# Substitutions at the Interface of a Minibinder against AMK73_06515

The target is the UPF0434 protein AMK73_06515 from Planctomycetota, and the binder is an 88-residue helical minibinder. Structures and binding outcomes alike are computed; nothing here has been tested at the bench.

Target sequence: MANEEDNRRAAAPEVDEKLLSLLVCPACRQPVEPRGGLLRCTGCGLGYPVEDGVPVMLVEQAVPPETDPSAPSEDERP

Starting design: SNFNYDFKDPEVVLENVNGLIRFHSEVRKLVKEKKVKELREDLKELEEDIRDIREIIEKYPEPREIYSIMLPRTERLRRRVKAVIAAN

Folding the sequences together gives this model.
């Protein structure tokens, strides 16, 4: 019961650490890291879902990079 | 399923594993789409991969750990593919 309560905040479903250390982003070949329930590319930001402890490494199914809402200094403001 | 067996080169293991993960990802897509004709071909490749992975685990100590991680995942995917073929 207690371990179900953290499902929203948990890191990606467990991917074996040794497997994770070998994975590269299929789009840009940079490493990936667990973030927000996905494996995120450290270079381009694409997010890959995990199923059955195995990542789904297809660019066509990737979640788009996150937009940084905290960068107002780069935008023109009135 | 054409693994490179030059395990002295650590890039070889990396390339093999990423290729296998990409293949698994494509197979899972076909399972969702119930593409039985394509899955029959994939089943043959999965069975070859399982055989090859078992041989690597038996004969090559250096890559044994990562292929031991991949073997049960490959076997589960084969079982799922067989179930979809049998149901359709």

In the modelled complex, the binder lays helix 1 and helix 3 against the target. The target offers a short helix bearing Lys18, Leu19 and Leu22, and loops that include Asp16, Leu23, Val24, Arg29 and the stretch from Glu51 to Leu58. This surface is mixed: leucines, valines and prolines lie beside acidic and basic residues.

On helix 1, binder Val17 and Ile21 cover nonpolar target residues, chiefly Leu19, Leu22, Leu23, Pro55 and Met57. The side chains of binder Asn18 and Ser25 hydrogen-bond to the target's backbone, Asn18 at Leu22 and Val24, Ser25 at Pro55 and Met57. Charged pairs surround them: binder Glu15 with target Arg29, Arg28 with Asp52, Lys29 with Glu60, and Lys32 with Glu51. On helix 3, binder Glu65 pairs with target Lys18, Ile66 and Met70 lie against the target's helix, Ile69 covers Asp16 and Lys18, and Arg73 rests on Val54.

Each candidate below is built on the best design so far, called the baseline, and is compared with it.

## 1. Glutamate 26 to isoleucine

The first candidate carries one substitution on helix 1, glutamate 26 to isoleucine. Where it is made, this binder's predicted affinity climbs, and the substitution enters the baseline. The contacts explain little, since Glu26 and Ile26 alike only graze target Leu58. A plausible reason is that a nonpolar side chain suits the neighbourhood of a leucine better than a charged one.

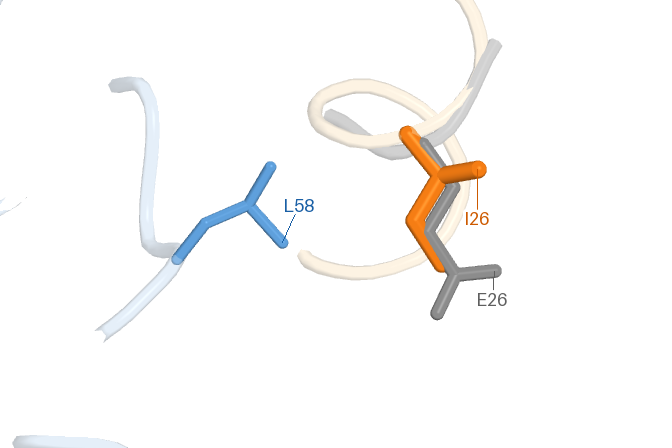
Close-up of glutamate 26 to isoleucine, with the old side chain in gray, the new one in orange and target Leu58 in blue. These views use one predicted model apiece and draw its polar contacts as dashes; the text follows the consensus of the predictions, so the two can differ.

## 2. Proline 63 to threonine and arginine 73 to methionine

This candidate pairs proline 63 to threonine, in a binder loop, with arginine 73 to methionine, on helix 3. In silico, the double variant's affinity improves over the baseline, and both substitutions are carried forward. Residue 63 has no steady target contact before or after. Arg73 lies against target Val54, whereas Met73 covers both Leu19 and Val54. Binder Glu65 loses its salt bridge with target Lys18 but still rests against it. Methionine's nonpolar chain probably suits these two nonpolar neighbours, though the pair is not tested separately.

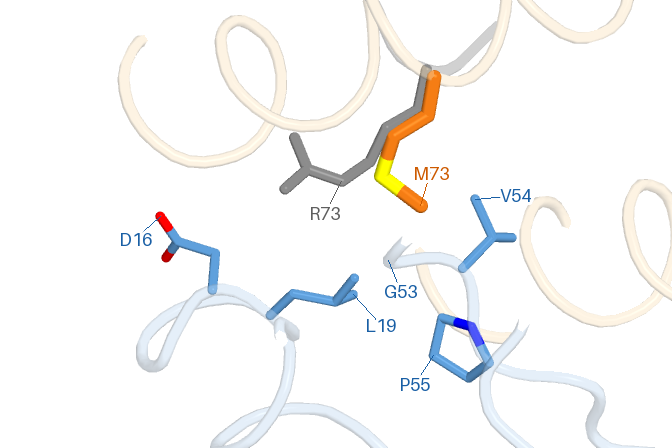
Close-up of arginine 73 to methionine, with target Asp16, Leu19, Gly53, Val54 and Pro55.

## 3. Leucine 14 to methionine, glutamate 15 to proline and arginine 80 to methionine

Two substitutions fall on helix 1, leucine 14 to methionine and glutamate 15 to proline, and one on helix 3, arginine 80 to methionine. With all three, the binder may well bind the target just as before, by prediction, so the baseline stands. Leu14 touches target Leu22 and Arg29 only lightly, while Met14 settles firmly against Leu22. Residue 15 makes no steady contact in either model. Arg80 gives up a salt bridge with target Asp52, and Met80 finds nothing in its place. The added nonpolar contact may offset the lost charge pair.

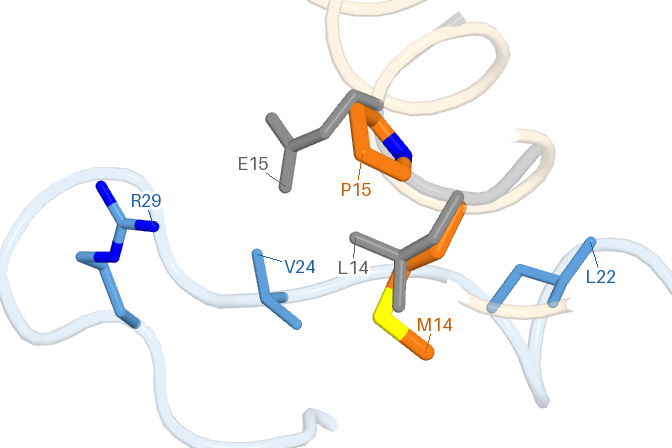
Close-up of leucine 14 to methionine and glutamate 15 to proline, with target Leu22, Val24 and Arg29.

## 4. Isoleucine 26 to valine, lysine 32 to histidine and glutamate 65 to tyrosine

Here isoleucine 26 to valine and lysine 32 to histidine lie on helix 1, and glutamate 65 to tyrosine on helix 3. Where they are made together, this binder's predicted affinity slips, and none is kept. Val26 grazes target Leu58 as Ile26 does. Lys32 forms a salt bridge with target Glu51, which His32 replaces with a hydrogen bond. Tyr65 keeps the contact with target Lys18 and adds packing and a hydrogen bond at Asp16, while binder Ile69 loses its hold on Lys18. The weaker charge pairing at position 32 may contribute, but the three effects cannot be separated.

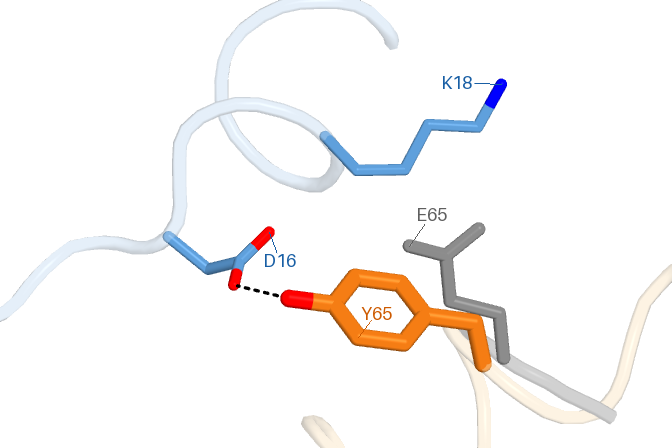
Close-up of glutamate 65 to tyrosine, with target Asp16 and Lys18.

## 5. Isoleucine 26 to leucine

This candidate makes a single substitution on helix 1, isoleucine 26 to leucine. In silico, its affinity is on par with the baseline, which remains unchanged. Ile26 only brushes target Leu58, and Leu26 rests against it more fully, yet the closer contact brings no predicted gain. The two side chains are equally nonpolar and alike in size, which probably makes them interchangeable here.

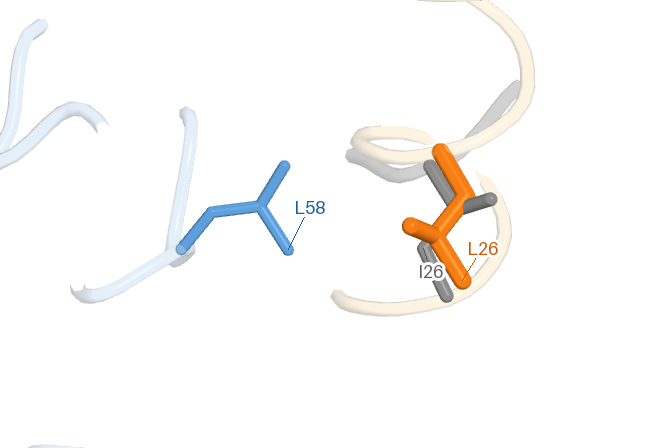
Close-up of isoleucine 26 to leucine, with target Leu58.

## 6. Lysine 32 to isoleucine and glutamate 65 to methionine

Lysine 32 to isoleucine, on helix 1, is combined with glutamate 65 to methionine, on helix 3. With both, the binder may well bind the target less avidly, by prediction, and the baseline stays. Ile32 has no steady contact where Lys32 pairs with target Glu51. Met65 still lies against target Lys18, as Glu65 does. Nearby, binder Arg28 and Arg80 both lose salt bridges with target Asp52, though Arg28 gains contact with Val56. The likeliest cost is the loss of charge pairing along this acidic edge.

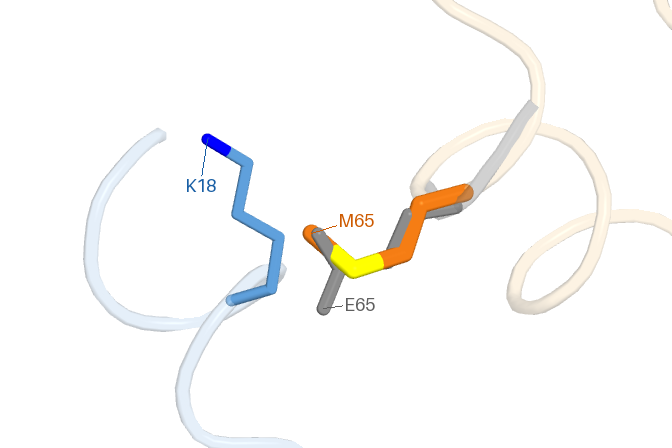
Close-up of glutamate 65 to methionine, with target Lys18.

## 7. Serine 25 to lysine, arginine 28 to isoleucine and arginine 80 to glutamate

Serine 25 to lysine and arginine 28 to isoleucine change helix 1, and arginine 80 to glutamate changes helix 3. Where all three are made, this binder's predicted affinity slips a long way, and the baseline is retained. The model no longer places the binder reliably, so no new contacts can be read. In the baseline, Ser25 hydrogen-bonds to the backbone of target Pro55 and Met57 and nestles against Val56 and Leu58. Arg28 forms salt bridges with target Glu51 and Asp52, and Arg80 with Asp52. Removing two positive charges facing these acids, and adding a negative one, probably hurts, although the share of each substitution is unknown.

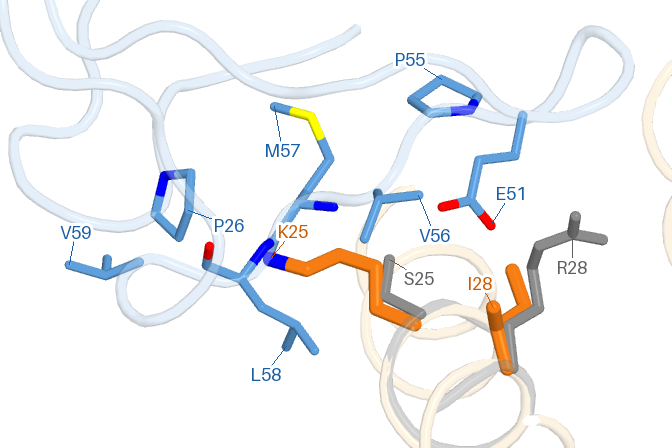
Close-up of serine 25 to lysine and arginine 28 to isoleucine, the variant laid onto the earlier design's pose, with target Pro26, Glu51, Pro55, Val56, Met57, Leu58 and Val59.

## 8. Valine 17 to leucine and asparagine 18 to tryptophan

Two neighbours on helix 1 change together, valine 17 to leucine and asparagine 18 to tryptophan. In silico, the double variant's affinity declines sharply relative to the baseline, which stays as it is. Val17 covers target Leu22, and Leu17 extends that contact to Leu19. Asn18 loses its hydrogen bonds to the backbone of target Leu22 and Val24; Trp18 instead lies against Leu23 and Val24. Binder Ile21 and Ile66 also lose contact with Leu19, and Ile69 with Lys18. The bulk of tryptophan may disturb this closely fitted region, but the pair is not resolved.

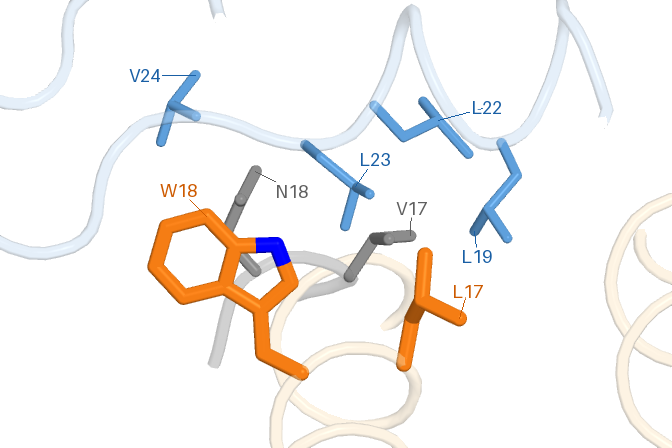
Close-up of valine 17 to leucine and asparagine 18 to tryptophan, with target Leu19, Leu22, Leu23 and Val24.

## 9. Isoleucine 69 to serine and arginine 76 to tryptophan

Both substitutions lie on helix 3: isoleucine 69 to serine and arginine 76 to tryptophan. With them, the binder may well bind the target far less avidly, by prediction, and neither is adopted. Ile69 covers target Asp16 and Lys18, while Ser69 keeps only Asp16. Arg76 scarcely meets target Asp52; Trp76 reaches a new area, hydrogen-bonding to the backbone of Ala10 and covering Ala11, Ala12 and Pro13. Meanwhile binder Ile21 loses Leu19 and Pro55, and Arg28 loses its salt bridge with Glu51. The new contacts apparently do not repay the losses in the original interface.

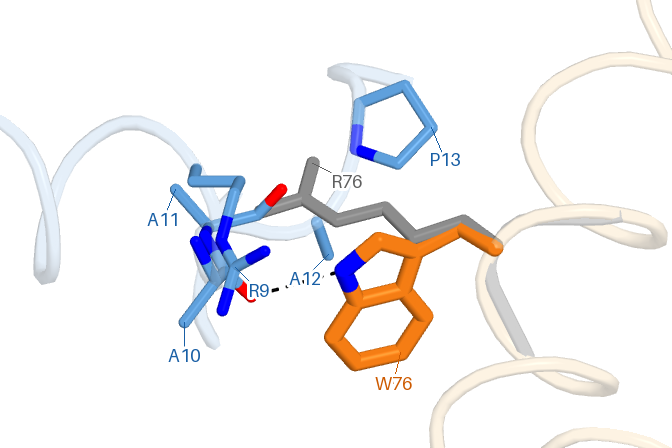
Close-up of arginine 76 to tryptophan, the old binder laid onto the new pose, with target Arg9, Ala10, Ala11, Ala12 and Pro13.

## 10. Glutamate 15 to arginine, glutamate 65 to isoleucine and methionine 70 to valine

Glutamate 15 to arginine lies on helix 1, with glutamate 65 to isoleucine and methionine 70 to valine on helix 3. Where the three are made, this binder's predicted affinity slips, and the baseline holds. Residue 15 shows no steady contact in either model, and Ile65 keeps the contact with target Lys18. The visible change is at position 70, where Met70 rests against target Leu19 and Val70 hardly reaches it. Valine's shorter side chain may account for part of the decline.

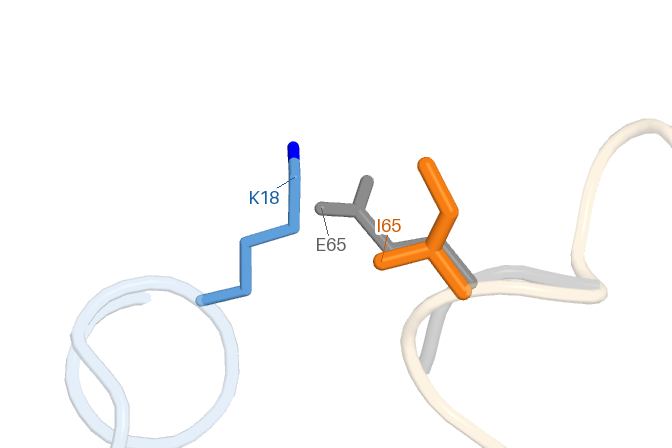
Close-up of glutamate 65 to isoleucine, with target Lys18.

## 11. Lysine 32 to histidine and arginine 76 to lysine

Lysine 32 to histidine, on helix 1, is joined by arginine 76 to lysine, on helix 3. In silico, the double variant's affinity declines relative to the baseline, which is kept. His32 makes no steady contact, so the salt bridge from Lys32 to target Glu51 disappears. Lys76 gains a salt bridge with target Asp52, but binder Arg28 loses its own with the same residue. The gain at Asp52 thus looks like an exchange, leaving the loss at Glu51 as a plausible cause.

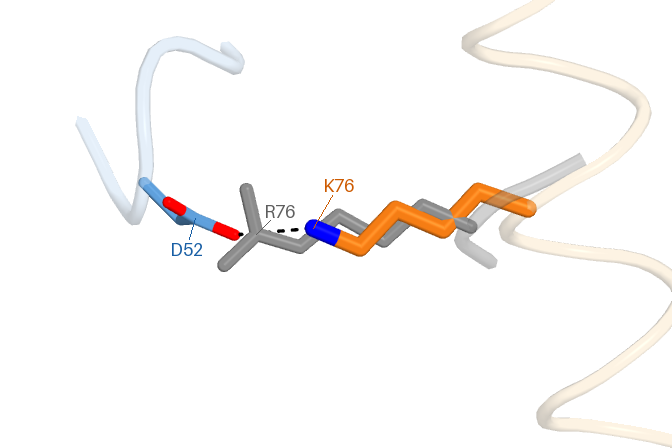
Close-up of arginine 76 to lysine, with target Asp52.

## 12. Lysine 29 to methionine and methionine 70 to valine

This candidate combines lysine 29 to methionine, on helix 1, with methionine 70 to valine, on helix 3. With both, the binder may well bind the target less avidly, by prediction, and the baseline remains. Lys29 lies along target Leu58, whereas Met29 only brushes Gln61. Val70 again makes slight contact with target Leu19 where Met70 sits firmly. Reduced contact at both sites fits the decline, but neither can be singled out.

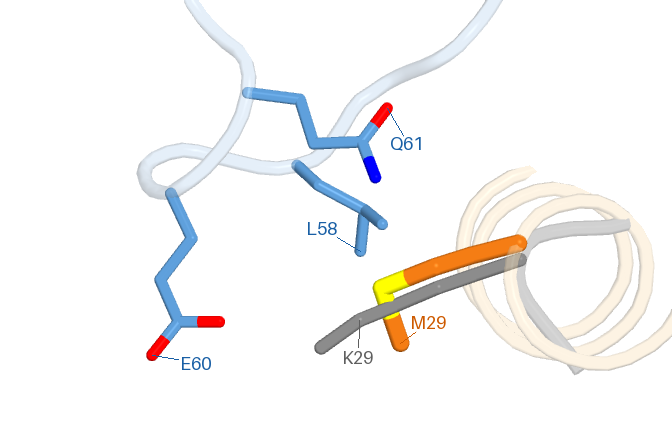
Close-up of lysine 29 to methionine, with target Leu58, Glu60 and Gln61.

## 13. Asparagine 18 to phenylalanine

A single substitution on helix 1, asparagine 18 to phenylalanine, defines this candidate. Where it is made, this binder's predicted affinity slips severely, and the baseline is unchanged. Phe18 covers target Leu22, Leu23 and Val24, more nonpolar surface than Asn18 touches, but the hydrogen bonds to the backbone of Leu22 and Val24 are gone. Binder Ile21 also loses Leu23, and Arg28 its salt bridge with Glu51. Phenylalanine's side chain cannot hydrogen-bond as asparagine's does, which probably matters more here than the added packing.

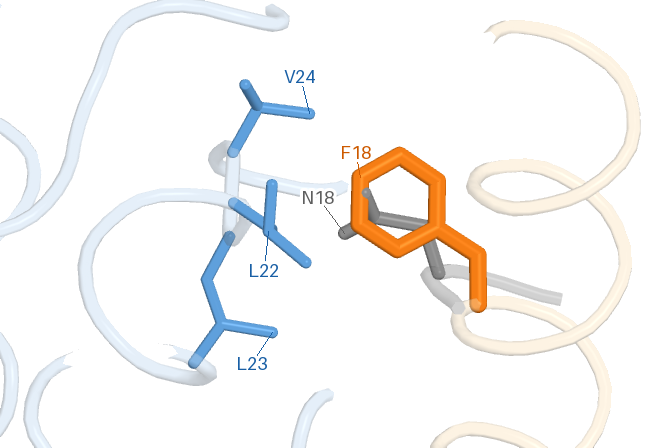
Close-up of asparagine 18 to phenylalanine, with target Leu22, Leu23 and Val24.

## 14. Lysine 32 to asparagine and glutamate 65 to lysine

Lysine 32 to asparagine, on helix 1, accompanies glutamate 65 to lysine, on helix 3. In silico, the double variant's affinity declines relative to the baseline, and neither substitution is retained. Asn32 has no steady contact, ending the salt bridge with target Glu51. Lys65 likewise leaves target Lys18, which Glu65 covers. Both changes plausibly work against the local charges: one removes a positive charge near an acid, and the other places like beside like.

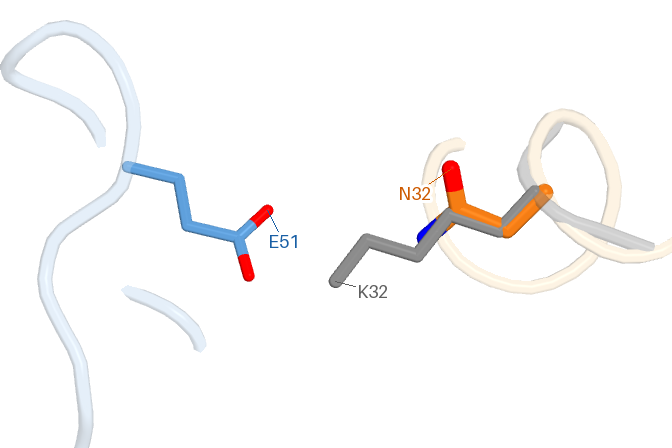
Close-up of lysine 32 to asparagine, with target Glu51.

## 15. Leucine 14 to phenylalanine, isoleucine 26 to proline and lysine 32 to isoleucine

All three substitutions lie on helix 1: leucine 14 to phenylalanine, isoleucine 26 to proline and lysine 32 to isoleucine. With them, the binder may well bind the target far less avidly, by prediction, and the baseline stands. The binder's placement becomes too uncertain for contacts to be read. In the baseline, Leu14 lightly meets target Leu22 and Arg29, Ile26 grazes Leu58, and Lys32 pairs with Glu51. Proline inside a helix tends to disrupt it, a likely but unisolated cause.

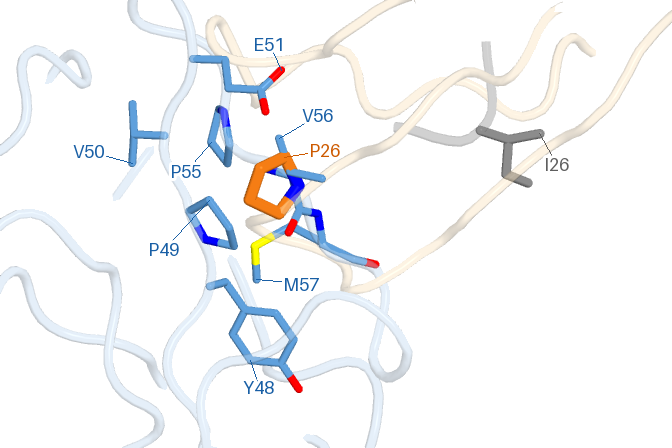
Close-up of isoleucine 26 to proline, the variant laid onto the earlier design's pose, with target Tyr48, Pro49, Val50, Glu51, Pro55, Val56 and Met57.

## 16. Aspartate 9 to asparagine, leucine 14 to lysine and arginine 22 to isoleucine

Aspartate 9 to asparagine lies in a loop, while leucine 14 to lysine and arginine 22 to isoleucine lie on helix 1. Where the three are made, this binder's predicted affinity climbs, and all of them join the baseline. Residue 9 has no steady contact before or after. Lys14 lies firmly against target Leu22, which Leu14 only brushes. Arg22 lightly touches target Pro26; Ile22 does so too and adds light contact with Met57 and Leu58. Binder Arg28 gains a hydrogen bond to the backbone of Glu51, while Arg80 loses its salt bridge with Asp52. Nonpolar isoleucine probably suits its nonpolar neighbours, but the credit remains shared.

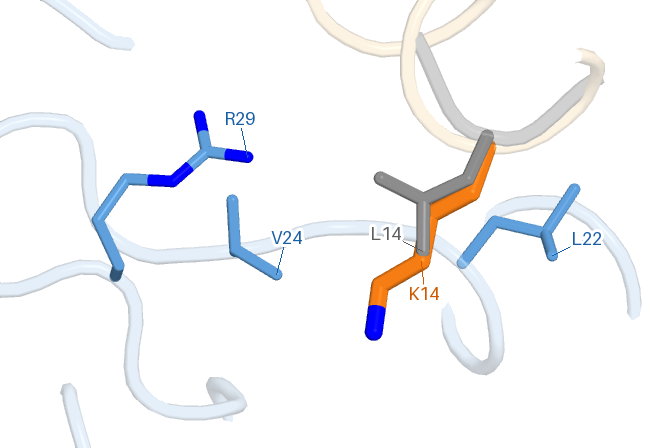
Close-up of leucine 14 to lysine, with target Leu22, Val24 and Arg29.

## 17. Glutamate 15 to aspartate, asparagine 18 to aspartate and isoleucine 26 to lysine

Helix 1 takes three substitutions: glutamate 15 to aspartate, asparagine 18 to aspartate and isoleucine 26 to lysine. In silico, the triple variant's affinity declines greatly relative to the baseline, which is left as it was. Glu15 now pairs with target Arg29, and the shorter Asp15 loses that salt bridge. Asp18 keeps the hydrogen bond to the backbone of target Val24 but loses the one at Leu22 and the contact with Leu23. Lys26 does lie against target Leu58. Trading a neutral side chain for a charged one at position 18 is a likely contributor, though not an isolated one.

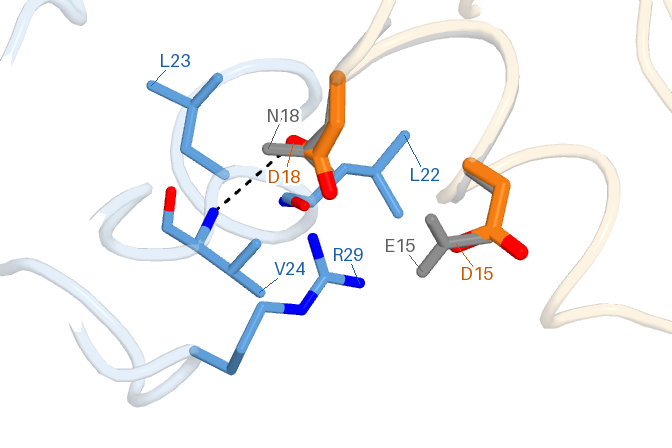
Close-up of glutamate 15 to aspartate and asparagine 18 to aspartate, with target Leu22, Leu23, Val24 and Arg29.

## 18. Isoleucine 66 to glutamine

This candidate makes one substitution on helix 3, isoleucine 66 to glutamine. With it, the binder may well bind the target less avidly, by prediction, and the baseline stays. Ile66 covers target Lys18, Leu19 and Leu22, but Gln66 retains only Leu22. Binder Met70 also loses Leu19, while Glu65 regains a salt bridge with Lys18. A polar side chain is probably a poor match for this largely nonpolar patch.

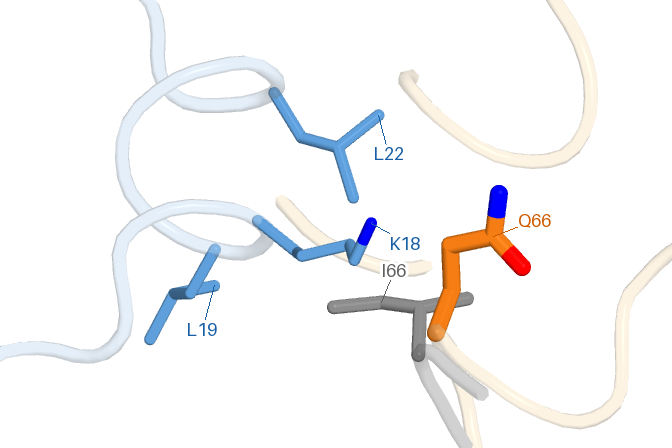
Close-up of isoleucine 66 to glutamine, with target Lys18, Leu19 and Leu22.

## The best design

The overall best is the sixteenth candidate. It carries isoleucine 26, threonine 63, methionine 73, asparagine 9, lysine 14 and isoleucine 22, and its predicted affinity is far above that of the starting design.

Final design: SNFNYDFKNPEVVKENVNGLIIFHSIVRKLVKEKKVKELREDLKELEEDIRDIREIIEKYPETREIYSIMLPMTERLRRRVKAVIAAN

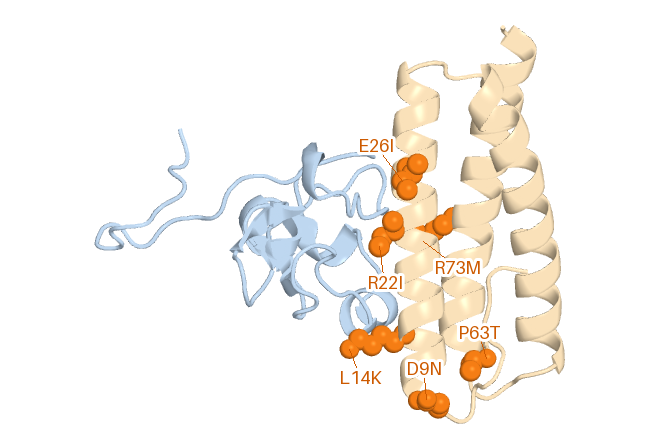
The whole final complex, with the target in pale blue, the binder in pale orange and the side chains that differ from the starting design as orange spheres.

## What this target wants from a binder

The predictions favor a nonpolar core flanked by matched charges. On helix 1, Val17 and Ile21 cover the target's leucines, Pro55 and Met57. On helix 3, Ile66 and Met70 address Leu19 and its surroundings, and Met73 adds Val54. Glutamine at 66 is costly on its own; valine at 70 appears only in weaker combinations.

Position 18 calls for asparagine, whose side chain reaches the target's backbone. Phenylalanine alone is predicted to be far worse, and tryptophan and aspartate fare as badly in company. Ser25 plays a similar role, though its replacement is tested only alongside others.

Position 26 favors a nonpolar side chain: isoleucine and leucine are equivalent, while proline and lysine occur only in much weaker combinations. Facing target Glu51 and Asp52, positive charge is favored at positions 28 and 32. Every replacement of Lys32 accompanies a decline, but never alone. Arg80 seems more dispensable, since its salt bridge is lost in one neutral and one improved combination.

Position 14 tolerates methionine and accepts lysine within an improved set, both resting on target Leu22. Evidence at 15 and 65 is less certain, because every change there is combined with others. What the predictions advise against is bulk or charge in place of Asn18, polar residues in the nonpolar patch, proline within helix 1, and the loss of positive charge opposite the target's acids.